User: The target is Activator of Hsp90 ATPase homologue 1/2-like C-terminal domain-containing protein.

Target sequence: MKTTVQTLIDAPIAIVWQAWTTPSHICQWNFAADSWCCPAAEIDLREGGTFSYRMQARDGSMGFDFSGTFTNLIPGSALTFVMEDGREVQVILRQTKEGVLLEETFDNEDQHTAEQQRQGWQAILDNFKQHVESLRS

Starting nanobody, numbered sequentially: EVQLVESGGGLVQPGGSLRLSCAASGYTLSLYFMGWYRQAPGKGREFVAAINRGGSTNYADSVKGRFTISRDNSKNTVYLQMNSLRAEDTAVYYCAAVKPGTPPIEYWGQGTQVTVSS

A model of the two together, with the target as the first chain:
Amino acid sequence: MKTTVQTLIDAPIAIVWQAWTTPSHICQWNFAADSWCCPAAEIDLREGGTFSYRMQARDGSMGFDFSGTFTNLIPGSALTFVMEDGREVQVILRQTKEGVLLEETFDNEDQHTAEQQRQGWQAILDNFKQHVESLRS
Amino acid sequence: EVQLVESGGGLVQPGGSLRLSCAASGYTLSLYFMGWYRQAPGKGREFVAAINRGGSTNYADSVKGRFTISRDNSKNTVYLQMNSLRAEDTAVYYCAAVKPGTPPIEYWGQGTQVTVSS
């Protein structure tokens, strides 16, 4: 089962793509709640390349790496990756009259409700939108 | 859906001991980092102890040497053994389960009161 989250970003599409794919930007937005952060990110942006983002609780209690492998890449426009557990994620950027629409579609995992998963993934996108729109100033 | 229920709280004198239990239902806890947090009146929630999926533990400095976290995956239960209790350990203690991911998914129990009083 798949879930799609989305956000509309008032910024040039090249900037949206850069912010999604650049480690220093990823560290600024890649968390769902203020109790977590992303202190490090590495990315080899190519088909067959891997990424690894460090997810860390701000209180120091726990941390882990979120990793995956890119399986499809349309530079500036779309990417697909497979997470370590085999679940697929597709990200698509679309230019619209109102801004750039980012759509993120992921395979659901079966230990949590679709709504719990949707809320968490959407929260990260909300942080991403806020980060990218701050760059235009 | 994961539900966490804490038990074992109560009133204890300084220097005493308590053992908290956190029973999980709906899931196999072996997939989760487990932790104990506490919140004293008028204060923010603070980290106490955590145990990862492989059994490695981590403690707040204020409880090291006095508290021990453990897990029994066959019973879907996590424990916090609290020894040498002090008045400053008085708080509501919460069990938390965290599944690694992006974003990580967190579940919290309702809390159990621990009061250390002379």
């Amino acid at each position: 089962m798949k879930t799609t989250v989305q956000t509309l970003i008032d910024a040039p599409i090249a900037i949206v793509w850069q912010a999604w794919t650049t480690p220093s930007h990823i560290c600024q937005w890649n968390f769902a709640a203020d109790s977590w952060c992303c202190p490090a990110a590495e990315i080899d942006l190519r088909e067959g390349g891997t990424f690894s983002y460090r997810m860390q609780a701000r209180d120091g209690s726990m941390g882990f790496d979120f990793s995956g492998t890119f399986t499809n890449l349309i530079p500036g426009s779309a990417l697909t990756f497979v997470m370590e557990d085999g679940r697929e994620v597709q990200v698509i950027l679309r230019q619209t009259k109102e801004g750039v629409l980012l759509e993120e579609t992921f395979d659901n995992e079966d230990q949590h409700t679709a709504e719990q998963q949707r809320q968490g993934w959407q929260a990260i996108l909300d942080n991403f939108k806020q980060h990218v729109e701050s760059l235009r100033s | 859906e994961v539900q966490l229920v804490e038990s074992g709280g109560g009133l204890v004198q300084p220097g005493g001991s308590l053992r908290l239990s956190c029973a999980a239902s709906g899931y196999t806890l072996s997939l989760y980092f487990m932790g104990w947090y506490r919140q004293a009146p008028g204060k923010g929630r603070e980290f106490v102890a955590a145990i990862n999926r492989g059994g490695s533990t981590n403690y707040a400095d204020s409880v090291k040497g006095r508290f021990t976290i453990s897990r029994d995956n066959s019973k879907n239960t996590v424990y916090l053994q609290m020894n040498s209790l002090r008045a400053e350990d008085t708080a509501v203690y919460y069990c938390a389960a965290v599944k690694p991911g992006t974003p990580p998914i967190e579940y919290w129990g309702q809390g159990t009161q621990v009061t250390v009083s002379s």

Expert: Every structure and every effect on binding described here is computed rather than measured.

User: What does K99V+Y107I do in the nanobody's CDR3?

Expert: It is predicted to weaken binding. Both side chains become branched and hydrophobic, losing a charge and an aromatic ring. Neither this design nor the start has a reliable pose, so contacts cannot explain the difference. The start remains the working design.

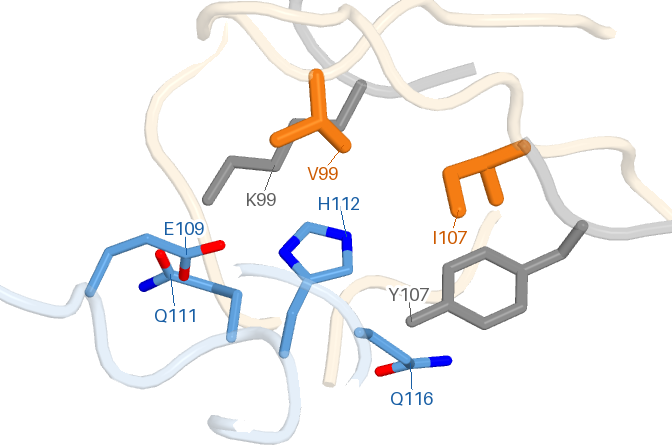
K99V+Y107I near target E109, Q111, H112 and Q116, with old side chains gray, new ones orange and target residues blue. The close-ups each come from a single predicted structure, whose polar contacts are dashed; a bond that most other predictions lack is treated as absent in the text.

User: What about V98L+P103G, also in CDR3?

Expert: This design is expected to be a weaker binder. Leucine adds bulk and glycine frees a backbone that proline restrains, but the pose is too uncertain to implicate either.

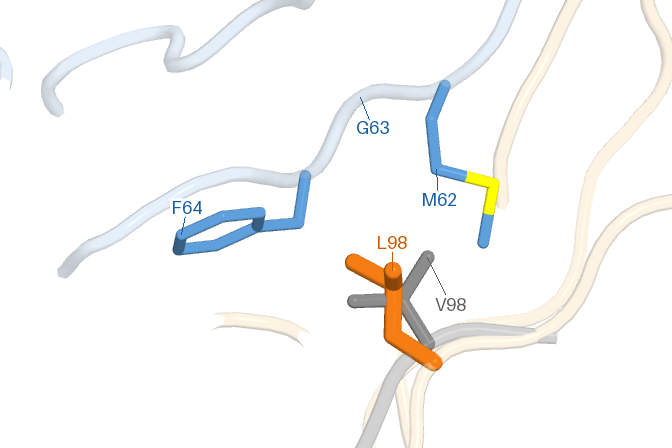
V98L near target M62, G63 and F64, with the old binder laid onto the new pose.

User: And N58S+P100M?

Expert: It is less likely to bind, by the model. It shortens a polar CDR2 side chain and trades a rigid CDR3 proline for flexible methionine, with no dependable contacts before or after.

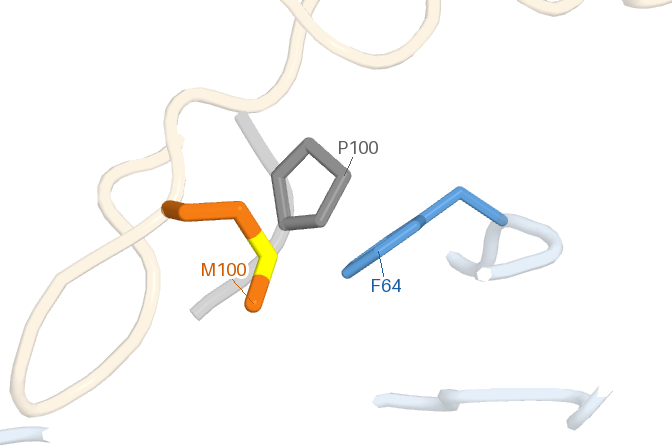
P100M near target F64, with the old binder laid onto the new pose.

User: How does F33H+V98I fare?

Expert: It is predicted to bind worse. The CDR1 ring becomes more polar and the CDR3 side chain slightly larger, while the nanobody's placement stays unresolved.

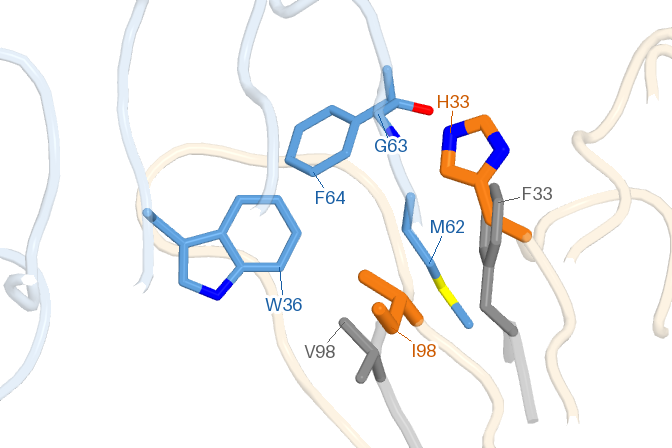
F33H+V98I near target W36, M62, G63 and F64.

User: What happens with G101Y+P104R?

Expert: A weaker binder is expected. CDR3 gains a large ring and a positive charge, but no trustworthy pose shows what they meet.

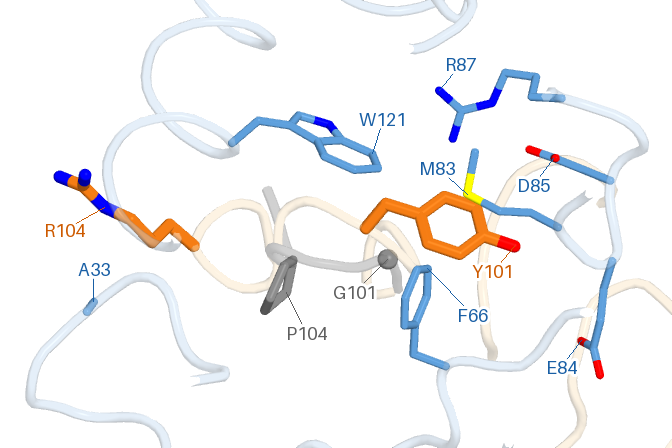
G101Y+P104R near target F66, D85, R87 and W121.

User: And K99P+P104L?

Expert: The pair is predicted to weaken binding. Moving a proline within CDR3 could reshape the loop, though the uncertain structures leave the cause open.

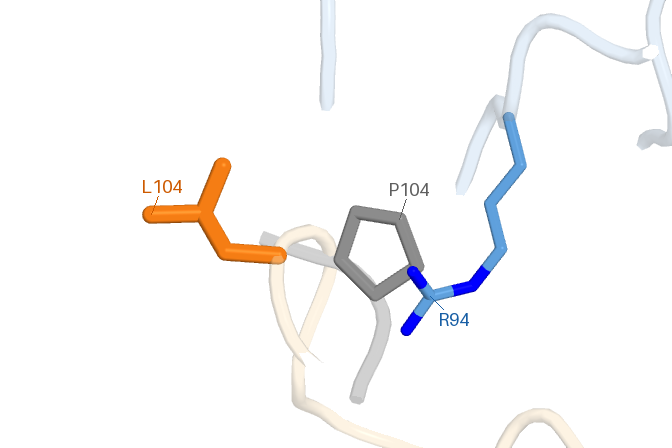
P104L near target R94, with the old binder laid onto the new pose.

User: What about N58G+P104E?

Expert: By the model, it is less likely to bind. CDR2 loses an amide and CDR3 gains an acid, again without interpretable contacts.

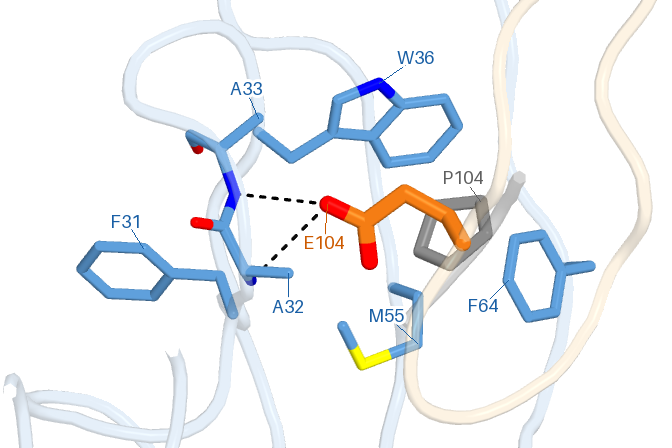
P104E near target F31, A32, W36 and F64.

User: What does N58P+I105R do?

Expert: It is predicted to bind worse. Proline constrains CDR2, and arginine puts a charge in place of a hydrophobic CDR3 side chain. The pose remains doubtful.

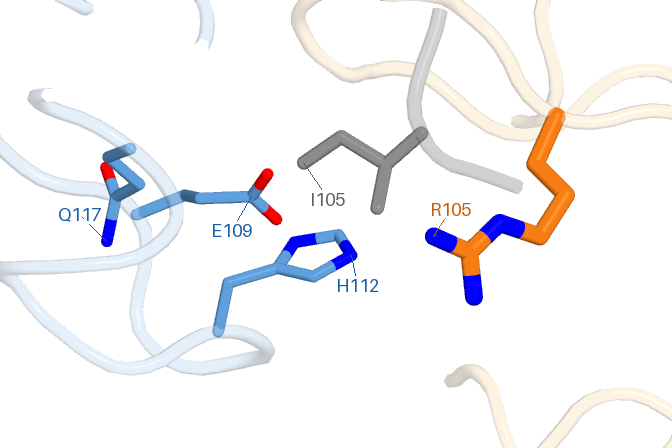
I105R near target E109, H112 and Q117.

User: And P104D+Y107D?

Expert: This is expected to be a weaker binder. Both replacements add negative charge to CDR3, and their effects cannot be separated or traced to contacts. The working design is still the start.

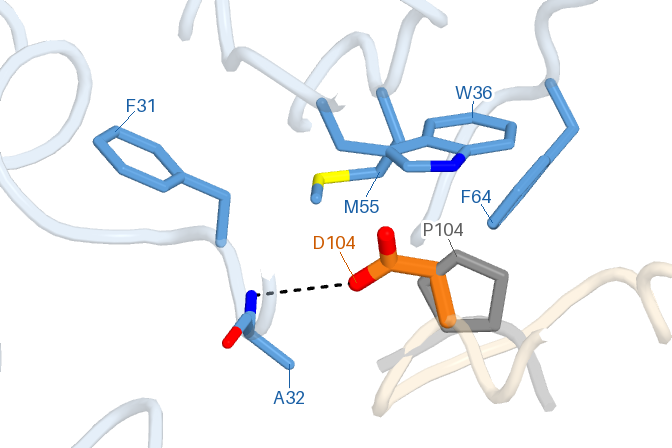
P104D near target F31, A32, W36 and F64.

User: What about K99S alone?

Expert: It is predicted to strengthen binding. The nanobody now takes a well-defined pose, with its S99 lying against target H112 and hydrogen bonding to it. A short, neutral side chain may fit here more easily than long, charged lysine, although the old pose is too uncertain to confirm that. This becomes the working design.

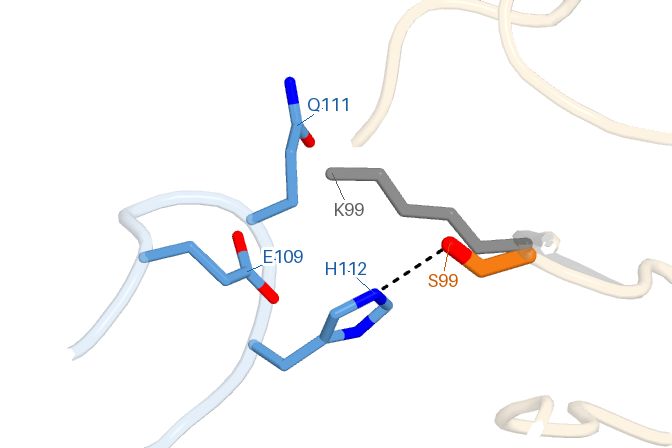
K99S near target E109, Q111 and H112.

User: From there, what does F33Y+S99D do?

Expert: It is predicted to bind far worse. In the working design, binder F33 rests on target M62 and F64, and binder S99 bonds to target H112. After the replacements, no reliable pose remains. Tyrosine's hydroxyl may suit that hydrophobic patch poorly, or aspartate may be repelled by nearby target E109, but the pair does not distinguish these possibilities.

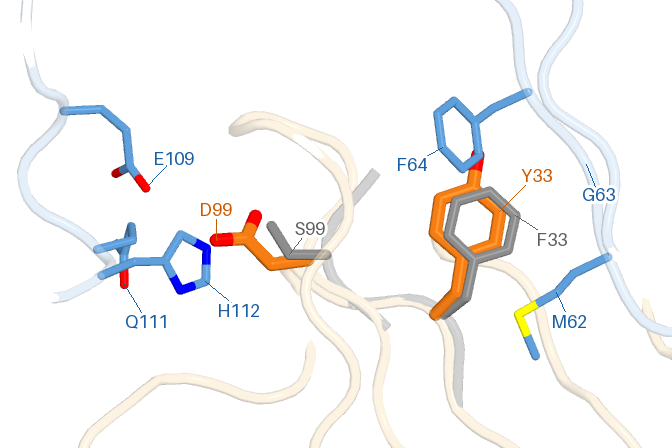
F33Y+S99D laid onto the earlier design's pose, near target M62, F64, E109 and H112.

User: And P103I in CDR3?

Expert: A much weaker binder is expected. Binder P103 nestles against target A32, G120, W121 and I124, and with isoleucine the pose becomes uncertain. Since both residues are hydrophobic, proline's compact ring or its hold on the backbone probably matters.

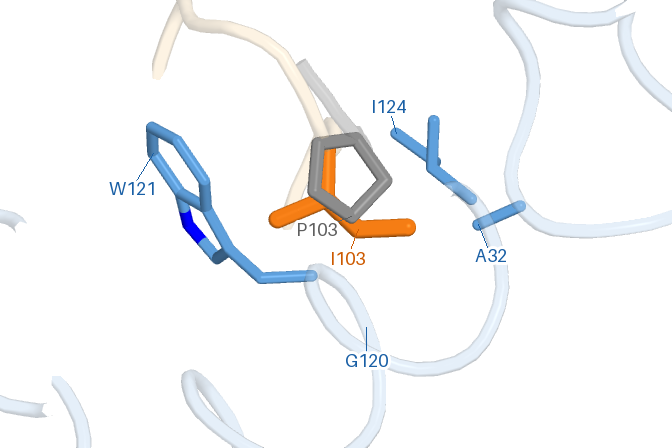
P103I near target A32, G120, W121 and I124.

User: How about E106W?

Expert: That design is far less likely to bind, by the model. Binder E106, in CDR3, hydrogen bonds to target W36, and the replacement leaves no settled pose. Tryptophan lacks glutamate's acceptor oxygens and is much bulkier, so lost bonding or crowding could be responsible. The working design keeps only K99S.

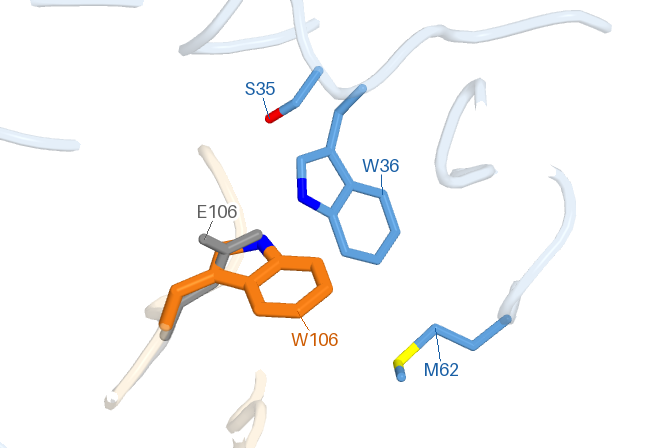
E106W laid onto the earlier design's pose, near target S35, W36 and M62.

User: What does G26A+Y107D do?

Expert: It is predicted to bind better. Binder position 26, in CDR1, has no consistent target contact either way. Binder Y107 lies against target H112 and Q116 and hydrogen bonds to them, while D107 keeps the bonding without the packing. Binder S99 also loses its bond to H112.

These contacts do not explain the gain, and neither replacement can take the credit alone. Y107D also appears in the earlier pair with P104D, which is predicted to bind worse, so its partner or background seems to matter. G26A+Y107D joins the working design.

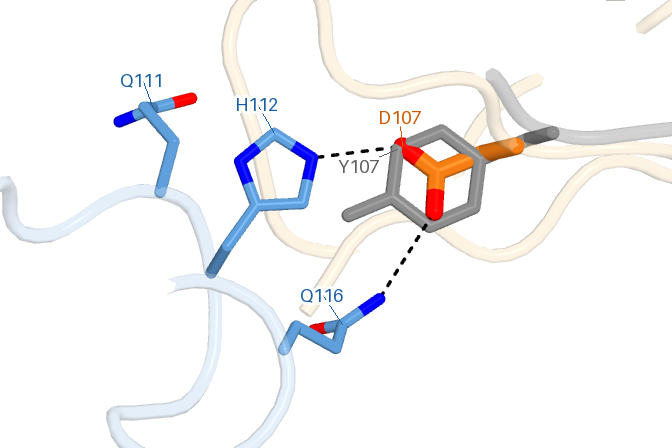
Y107D near target Q111, H112 and Q116.

User: And S99L+G101L?

Expert: This is expected to be a much stronger binder. Binder S99 only grazes target E109 and H112, whereas L99 sits against Q111 and H112. Binder G101 brushes target M55, F64 and F66, whereas L101 leans on E109. Elsewhere in CDR3, T102 gains packing against target W121 but loses a hydrogen bond to target N30, and binder I105 gains contact with target Q116.

Even polar residues offer carbon surfaces, and the leucines plausibly cover these while settling the loop. Their separate contributions are unknown. Both enter the working design.

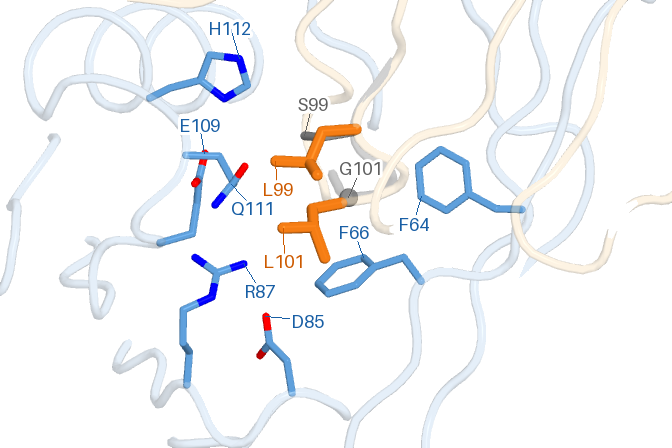
S99L+G101L near target F64, F66, E109, Q111 and H112.

User: What about F33V+I105L?

Expert: It is predicted to weaken binding greatly. Binder F33 contacts target M62 and F64, but V33 reaches only M62. Binder I105 contacts target H112, Q116 and Q117, but L105 keeps only H112. Binder P103 also loses target A32.

New packing of binder Y37 against target M62, and of binder E106 against target W36, apparently fails to compensate. Valine's shorter reach and leucine's different branching could each loosen the fit, and neither is carried forward.

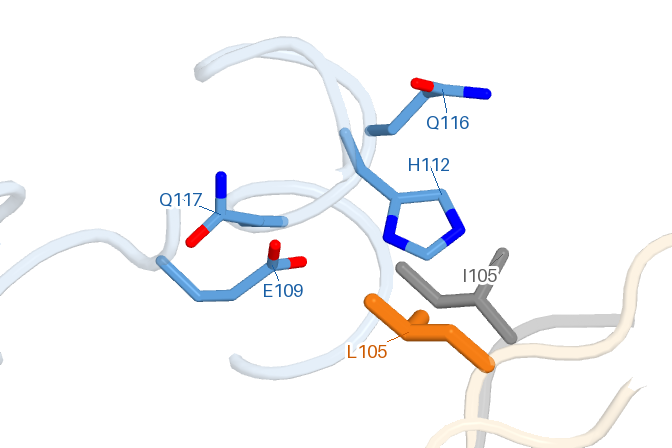
I105L near target E109, H112, Q116 and Q117.

User: Which design is best overall?

Expert: The one carrying G26A+K99L+G101L+Y107D relative to the start. It is predicted to bind far better than the start, and its modelled interface is well defined.

Final sequence: EVQLVESGGGLVQPGGSLRLSCAASAYTLSLYFMGWYRQAPGKGREFVAAINRGGSTNYADSVKGRFTISRDNSKNTVYLQMNSLRAEDTAVYYCAAVLPLTPPIEDWGQGTQVTVSS

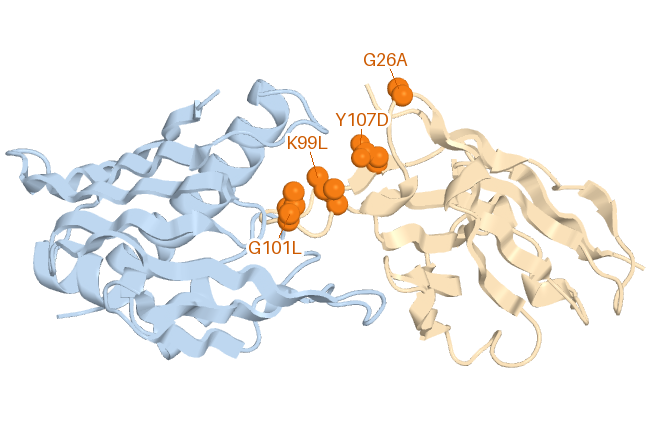
The final complex, with the target pale blue, the binder pale orange and side chains that differ from the start as orange spheres.

User: What does this target want from a binder?

Expert: The predictions favor a closely fitted, largely nonpolar CDR3 supported by hydrogen bonds. The clearest preferences, from single replacements, are compact proline at binder 103 against target A32, G120, W121 and I124, glutamate at 106 bonding to target W36, and serine over lysine at 99. Better still is leucine at 99, against target Q111 and H112, together with leucine at 101, against target E109.

Paired replacements suggest keeping binder F33 on target M62 and F64, and binder I105 on target H112, Q116 and Q117. Position 107 can hydrogen bond to target H112 without an aromatic ring.

In the final model, binder V98, P100, T102 and P104 together cover target W36, M62, F64, F66 and W121. Binder Y32 hydrogen bonds to target Q111, and binder Y37 and N58 bond to the target loop around S61. These roles rest mainly on the modelled structure.

The predictions argue against isoleucine at 103 and tryptophan at 106. Less certainly, they disfavor charge at 99 and replacing F33, P104 or I105. Hydrophobicity alone appears insufficient, because the side chain's shape must also fit.